Interviewer: The target is a PRD domain-containing protein from Fusobacterium: MKELLKDVQTRLKMSDEEFDMYLPDAEHTTKILKEEKIEFLPDFKLVFYAHMISLAKRLKEDIALDCGDDCPEDEVEREAIEVSEKIIIPLAEKYKRDLNRMEIVLAAIQLQLAMEMQKEN

The starting nanobody, numbered sequentially along its chain, is: QVQLVESGGGLVQAGGSLRLSCVVSGSVSFVLSMGWYRQAPGKQRELVAAIYYLDIIRYVDSVKGRFTISKDNAKKTVYLQMNSLKPEDTADYFCNLRRGPREPSQVWGQGTQVTVSS

Co-folded model of the target and the binder:
């Protein structure tokens, strides 16, 4: 985990000070993944944590993603949506922001891939 | 409706190179992954290389360092550069596009034969 988070920080080009602000959000994410028994392959894990820290930053900065008419919500199974909600709803509450469905769906896509890849192994 | 057309297969001597192309035609709003699978006679179809959403790339171990997957979004094309080819790479190579985990999610091309002679 420590090596992974160092790689995430490098990928996001964040200073130590900024990255430290989001470490609790990474820990929260890890807690939910363990509770839901979700394991990522290494490259997917790096990308997922980078995504989740970027999401936390968007929440802090009040930046909303907008998919317009091109939202892939229909492409994701309900199990993955539910895990995504368990991670993201508490983060939205922490940063005092409204829940953004695009954020839920984008994280759920990656969670779905992880679940499928676990079944293949 | 989305269609995939592969090209670039053929006969090549061991140690040689080929470049496979897969052109996407039709309208698609979201692409979860695109990639290449292969199937040798009497064997199951196996993943060779894939590009996933957010540009995550996977290779099967037997091709790492020899094959490179890439894409050109302007041309709606995915490539497989195959270097240092071995006879065991002989197979039908199929392009695959996956819109999402829900059905119907996968589209397959017709396949292109790669034959590597010793």
């Amino acid at each position: 985990m420590k090596e992974l988070l160092k790689d995430v920080q490098t990928r996001l080009k964040m200073s130590d000070e900024e990255f430290d602000m989001y470490l609790p959000d990474a820990e929260h994410t890890t807690k939910i993944l363990k509770e839901e028994k979700i394991e990522f392959l290494p490259d997917f894990k790096l990308v997922f944590y980078a995504h989740m820290i970027s999401l936390a930053k968007r929440l802090k900065e009040d930046i909303a993603l907008d998919c317009g008419d091109d939202c892939p919500e229909d492409e994701v199974e309900r199990e993955a949506i539910e895990v995504s909600e368990k991670i993201i709803i508490p983060l939205a509450e922490k940063y005092k922001r409204d829940l953004n469905r695009m954020e839920i769906v984008l994280a759920a896509i990656q969670l779905q891939l992880a679940m499928e890849m676990q079944k293949e192994n | 409706q989305v269609q995939l057309v592969e090209s670039g297969g053929g006969l090549v001597q061991a140690g040689g190179s080929l470049r496979l192309s897969c052109v996407v035609s039709g309208s698609v709003s979201f692409v979860l992954s695109m990639g290449w699978y292969r199937q040798a006679p009497g064997k199951q179809r196996e993943l060779v290389a894939a590009i996933y959403y957010l540009d995550i790339i996977r290779y099967v171990d037997s091709v790492k360092g020899r094959f490179t997957i890439s894409k050109d979004n302007a041309k709606k094309t995915v490539y497989l550069q195959m270097n240092s080819l071995k006879p065991e790479d002989t197979a039908d190579y199929f392009c695959n596009l996956r819109r999402g985990p829900r059905e119907p999610s996968q589209v397959w091309g017709q396949g292109t034969q790669v034959t590597v002679s010793s």

Designer: All structures and effects here come from comparing computed predictions, not from measurement.

Interviewer: The first candidate takes the binder's Pro101 to Phe, in CDR3. Predicted gain, loss or no change?

Designer: A large gain, and it becomes the running best. Proline lies against the target's Glu75 and Gln112. Phenylalanine keeps Gln112 and reaches Ile109 and Leu113, so its ring probably helps by covering this hydrophobic helix surface.

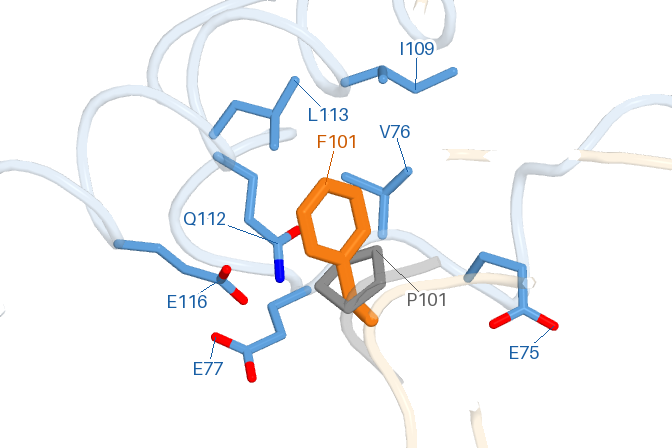
Pro101 to Phe, with the old side chain gray, the new one orange and target residues, including Ile109, Gln112 and Leu113, blue. These views use one predicted model apiece and draw its polar contacts as dashes; only those that persist from model to model count as bonds in the text.

Interviewer: Does Ser105 to Arg, also in CDR3, improve predicted binding?

Designer: No, it makes it worse. Serine has no consistent contact, while arginine forms salt bridges with the target's Asp74 and Glu75. That looks favorable, so the contacts leave the loss unexplained.

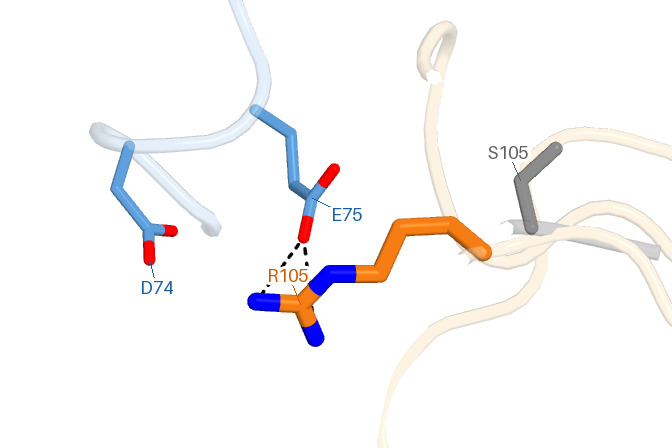
Ser105 to Arg beside the target's Asp74 and Glu75.

Interviewer: Quick check on Leu54 to Trp with Ile57 to Leu, in CDR2: gain, loss or wash?

Designer: A predicted loss. Tryptophan keeps leucine's contacts with the target's Val47 and Gln110 and adds Phe44, Ile109 and Leu113, while position 57 still only grazes Asp43. But the binder's Leu32 and Tyr53 lose contacts, so the big ring may displace its neighbors.

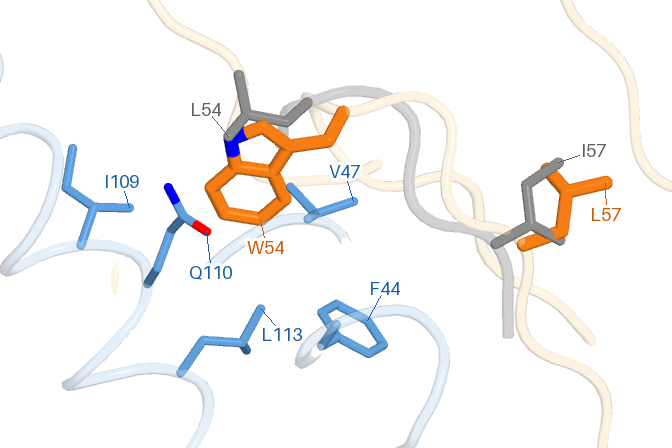
Leu54 to Trp and Ile57 to Leu, with the target's Phe44, Val47 and Leu113.

Interviewer: Gain, loss or no change from Phe101 to Lys?

Designer: A predicted loss. Lysine leaves the target's Ile109, Gln112 and Leu113 for Glu75 and Glu77, making a backbone hydrogen bond with Glu75. New polar contacts elsewhere apparently cannot replace the ring's packing.

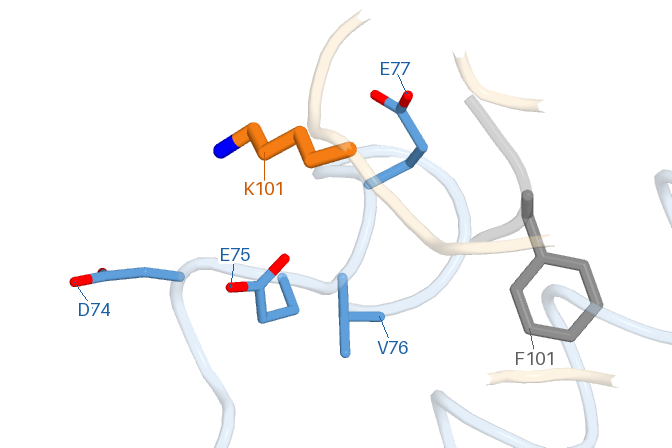
Phe101 to Lys near the target's Glu75 and Glu77, with the old binder laid onto the new pose.

Interviewer: Does Phe101 to Arg improve binding?

Designer: No, it is predicted to weaken it. Arginine also abandons the hydrophobic patch, settling along the target's Glu75, Val76 and Glu77. Even with acids nearby, this position seems better used for nonpolar packing.

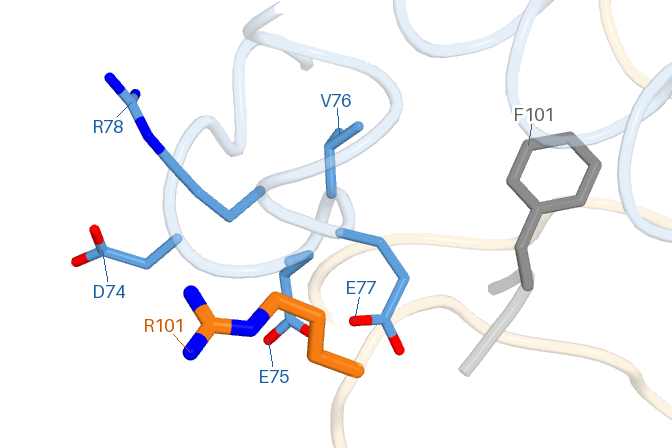
Phe101 to Arg near the target's Glu75, Val76 and Glu77, with the old binder laid onto the new pose.

Interviewer: How about Arg98 to Asn with Phe101 to His, both in CDR3: gain, loss or wash?

Designer: A loss in the predictions. Arg98's salt bridge to the target's Glu116 becomes a hydrogen bond, and histidine trades phenylalanine's patch for Glu75, Val76 and Glu77. Either change could be responsible.

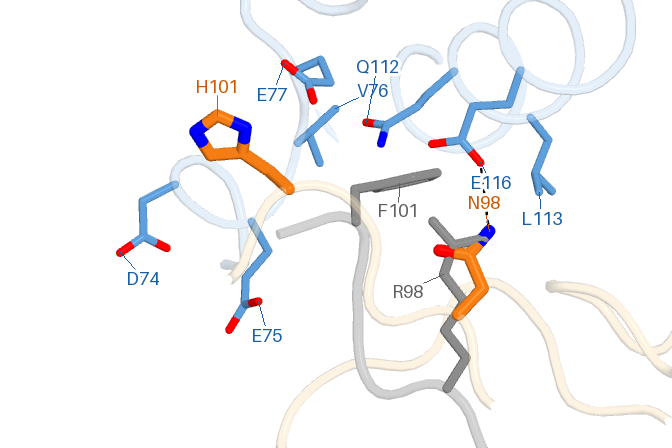
Arg98 to Asn and Phe101 to His, with the target's Glu75, Glu77 and Glu116.

Interviewer: What is predicted for Leu32 to Arg in CDR1 with Arg58 to Tyr in CDR2?

Designer: A large loss, with no reliable placement of the binder. In the running best, Leu32 rests on the target's Leu113, and Arg58 touches Leu41 and pairs with Glu120. Putting charge against a leucine or removing that salt bridge could each be costly.

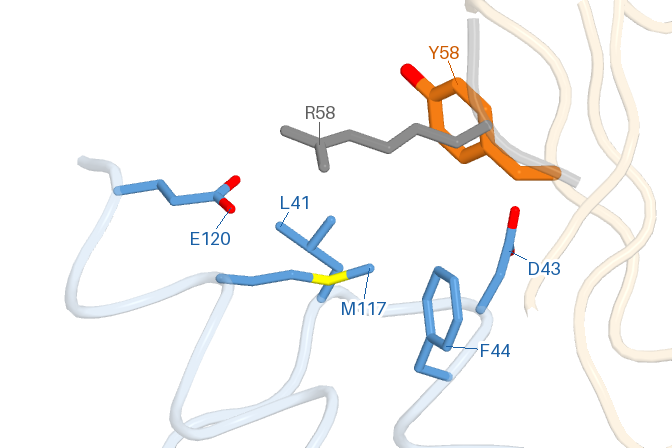
Arg58 to Tyr, with the target's Leu41, Phe44 and Glu120.

Interviewer: Does Leu32 to Trp alone improve binding?

Designer: No, predicted binding is far worse, and the pose becomes uncertain. Tryptophan is hydrophobic too, so I infer that the space beside the target's Leu113 suits leucine's size and shape.

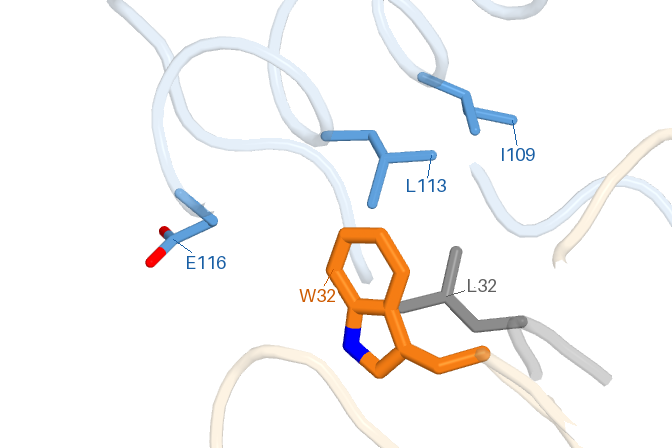
Leu32 to Trp near the target's Ile109, Leu113 and Glu116.

Interviewer: Now Tyr52 to Asn in CDR2 with Arg98 to Gly: gain, loss or wash?

Designer: A large predicted loss, leaving no dependable pose. The pair removes both the ring covering the target's Phe44, Leu113 and Met117 and the salt bridge to Glu116. Their effects cannot be separated.

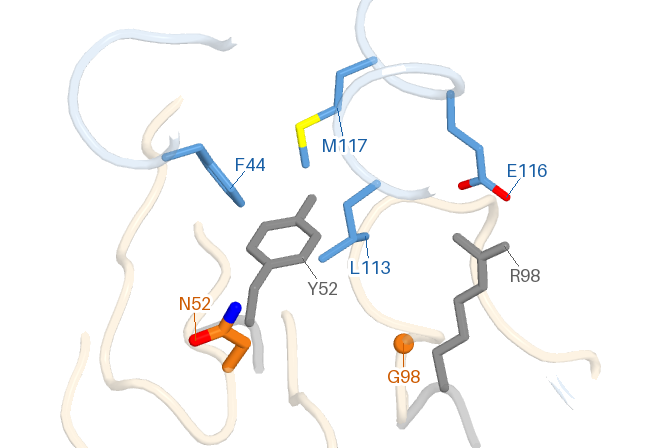
Tyr52 to Asn and Arg98 to Gly, laid onto the earlier pose, with the target's Phe44, Leu113, Glu116 and Met117.

Interviewer: Gain, loss or no change from Leu54 to Gln with Ile57 to Pro?

Designer: A predicted gain, and both substitutions enter the running best. Glutamine keeps the target's Val47, drops Gln110 and can hydrogen-bond to His51. Proline, like isoleucine, only brushes Asp43, and the binder's Ser29 picks up Asp70. A polar group may suit this spot, or proline may steady the loop.

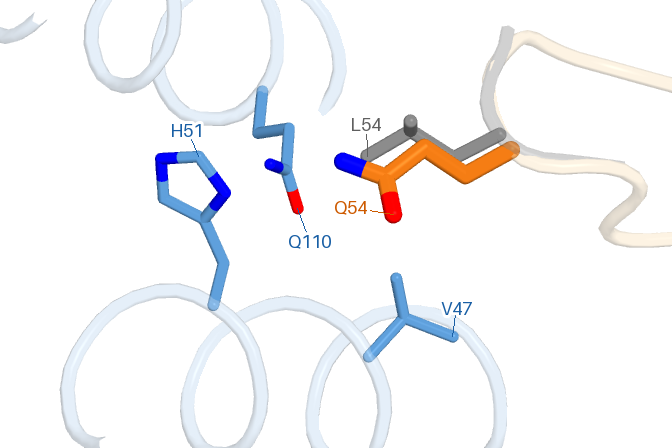
Leu54 to Gln, with the target's Val47, His51 and Gln110.

Interviewer: Does Leu32 to Gly with Arg102 to Ser improve binding?

Designer: No, the prediction is far worse, and the binder finds no convincing position. Glycine has no side chain to cover the target's Leu113. Serine replaces a CDR3 arginine that hydrogen-bonds with Asp74's backbone and, through its own backbone, with Glu75. Both changes may matter.

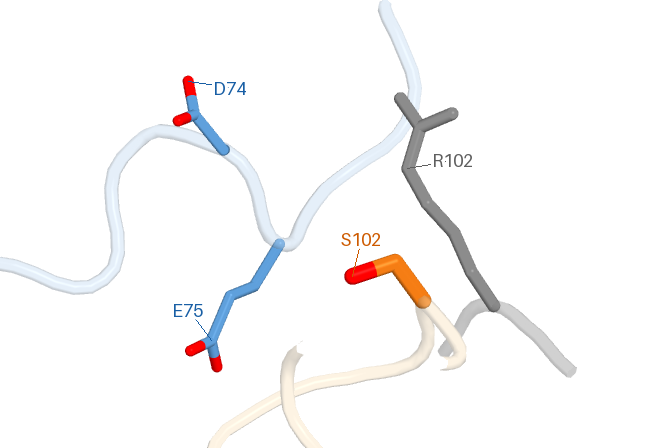
Arg102 to Ser beside the target's Asp74 and Glu75.

Interviewer: Quick check on Ser29 to Asp in CDR1 with Tyr52 to Met: gain, loss or wash?

Designer: A predicted loss. Serine sits against the target's Asp70, whereas aspartate hardly meets Asp69 and Asp70, perhaps because like charges repel. Methionine retains Phe44 but loses tyrosine's reach to Leu113 and Met117.

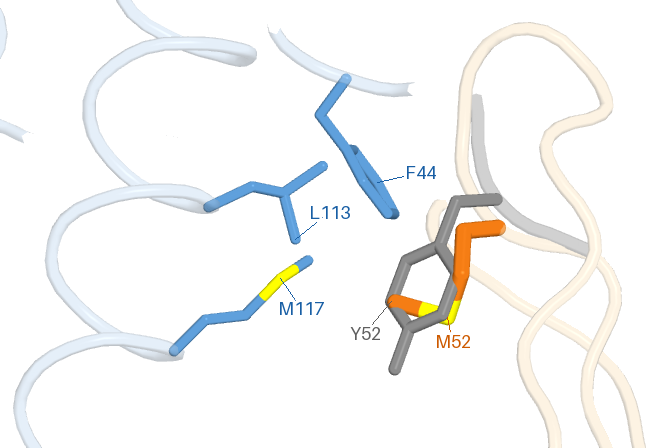
Tyr52 to Met, with the target's Phe44, Leu113 and Met117.

Interviewer: What is the expected effect of Phe30 to Gly in CDR1 with Ile56 to Leu in CDR2?

Designer: A large loss, with no trustworthy pose. Phe30 had covered the target's Pro72 and Ile109, and Ile56 had met Asp43, Phe44 and Val47. Deleting a ring is the more drastic change, but leucine's different branching could also hurt.

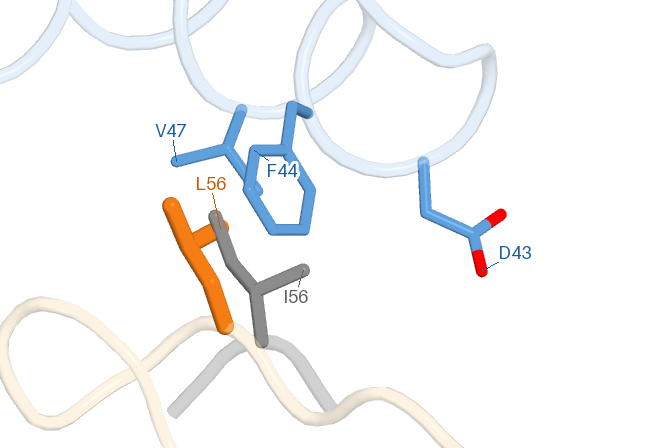
Ile56 to Leu, with the target's Asp43, Phe44 and Val47.

Interviewer: Does Tyr52 to Ser with Gly100 to Phe improve binding?

Designer: No, it is predicted to be much worse, and the placement is unresolved. Serine is probably too small to span the target's Phe44, Leu113 and Met117 as tyrosine does. Gly100 only skims Glu75, but a ring there might restrict CDR3's shape.

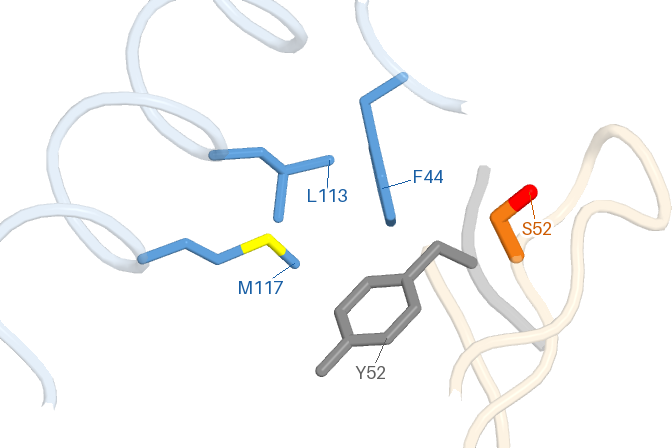
Tyr52 to Ser, laid onto the earlier pose, with the target's Phe44, Leu113 and Met117.

Interviewer: And Ile56 to Val with Ser105 to Arg: gain, loss or wash?

Designer: A predicted gain, and both join the running best. Valine keeps isoleucine's contacts with the target's Asp43, Phe44 and Val47. Arginine replaces the hydrogen bond serine now makes to Glu75 with salt bridges to Asp74 and Glu75, and touches Pro72. Since Ser105 to Arg alone fared worse earlier, valine or the changed background may make the difference.

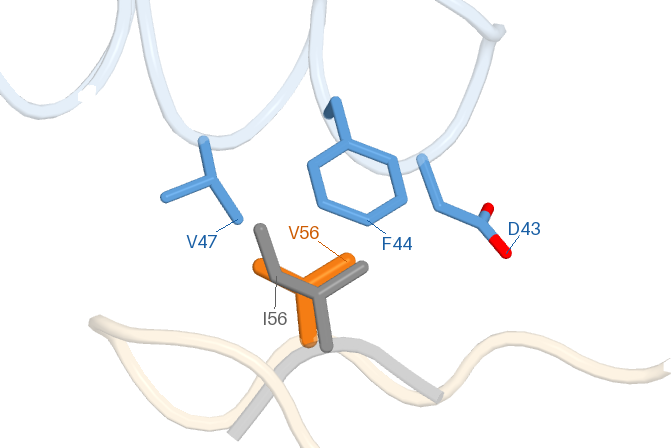
Ile56 to Val, with the target's Asp43, Phe44 and Val47.

Interviewer: Gain, loss or no change from Gln54 to Trp with Val56 to Met?

Designer: A large predicted loss, with the pose left in doubt. Tryptophan removes glutamine's hydrogen bond to the target's His51, and methionine is longer than the valine it replaces against Phe44 and Val47. Crowding around Val47 is plausible.

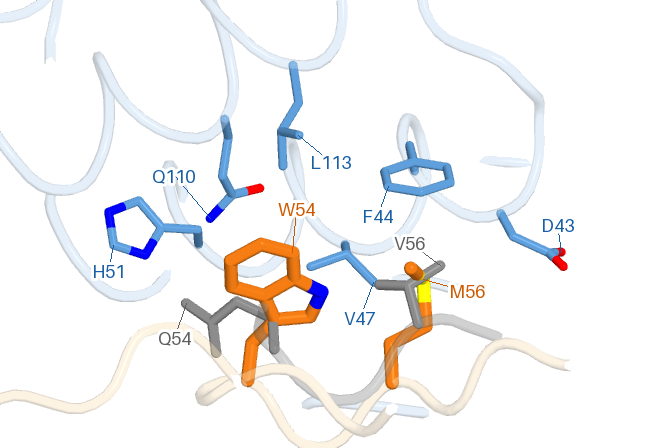
Gln54 to Trp and Val56 to Met, with the target's Phe44, Val47 and His51.

Interviewer: Which design is best overall?

Designer: The one carrying Pro101 to Phe, Leu54 to Gln, Ile57 to Pro, Ile56 to Val and Ser105 to Arg. It is predicted to be far better than the start, with a confidently modelled interface: QVQLVESGGGLVQAGGSLRLSCVVSGSVSFVLSMGWYRQAPGKQRELVAAIYYQDVPRYVDSVKGRFTISKDNAKKTVYLQMNSLKPEDTADYFCNLRRGFREPRQVWGQGTQVTVSS

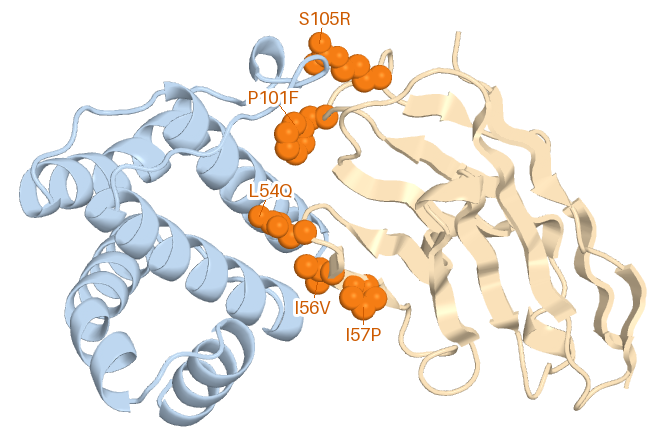
The final complex, with the target pale blue, the binder pale orange and side chains that differ from the start as orange spheres.

Interviewer: What does this target want from a binder?

Designer: The predictions favor nonpolar cover for the target's Phe44, Ile109, Leu113 and Met117. The clearest evidence supports the binder's Phe101 and Leu32, each tested alone. Aromatic rings at 30 and 52 also appear valuable, though they were only changed in pairs. Near the target's Val47, the favored combination is glutamine at 54, compact valine at 56 and proline at 57.

Around that core, the binder's arginines meet the target's acids: Arg58 with Glu120, Arg98 with Glu116, and Arg102 and Arg105 with the loop region at Asp74 and Glu75. An added salt bridge alone does not guarantee a gain, however. The predictions argue against positive charge at 101 and tryptophan at 32 and, less directly, against bulk at 54 and 56, an acid at 29, or losing the rings at 30 and 52.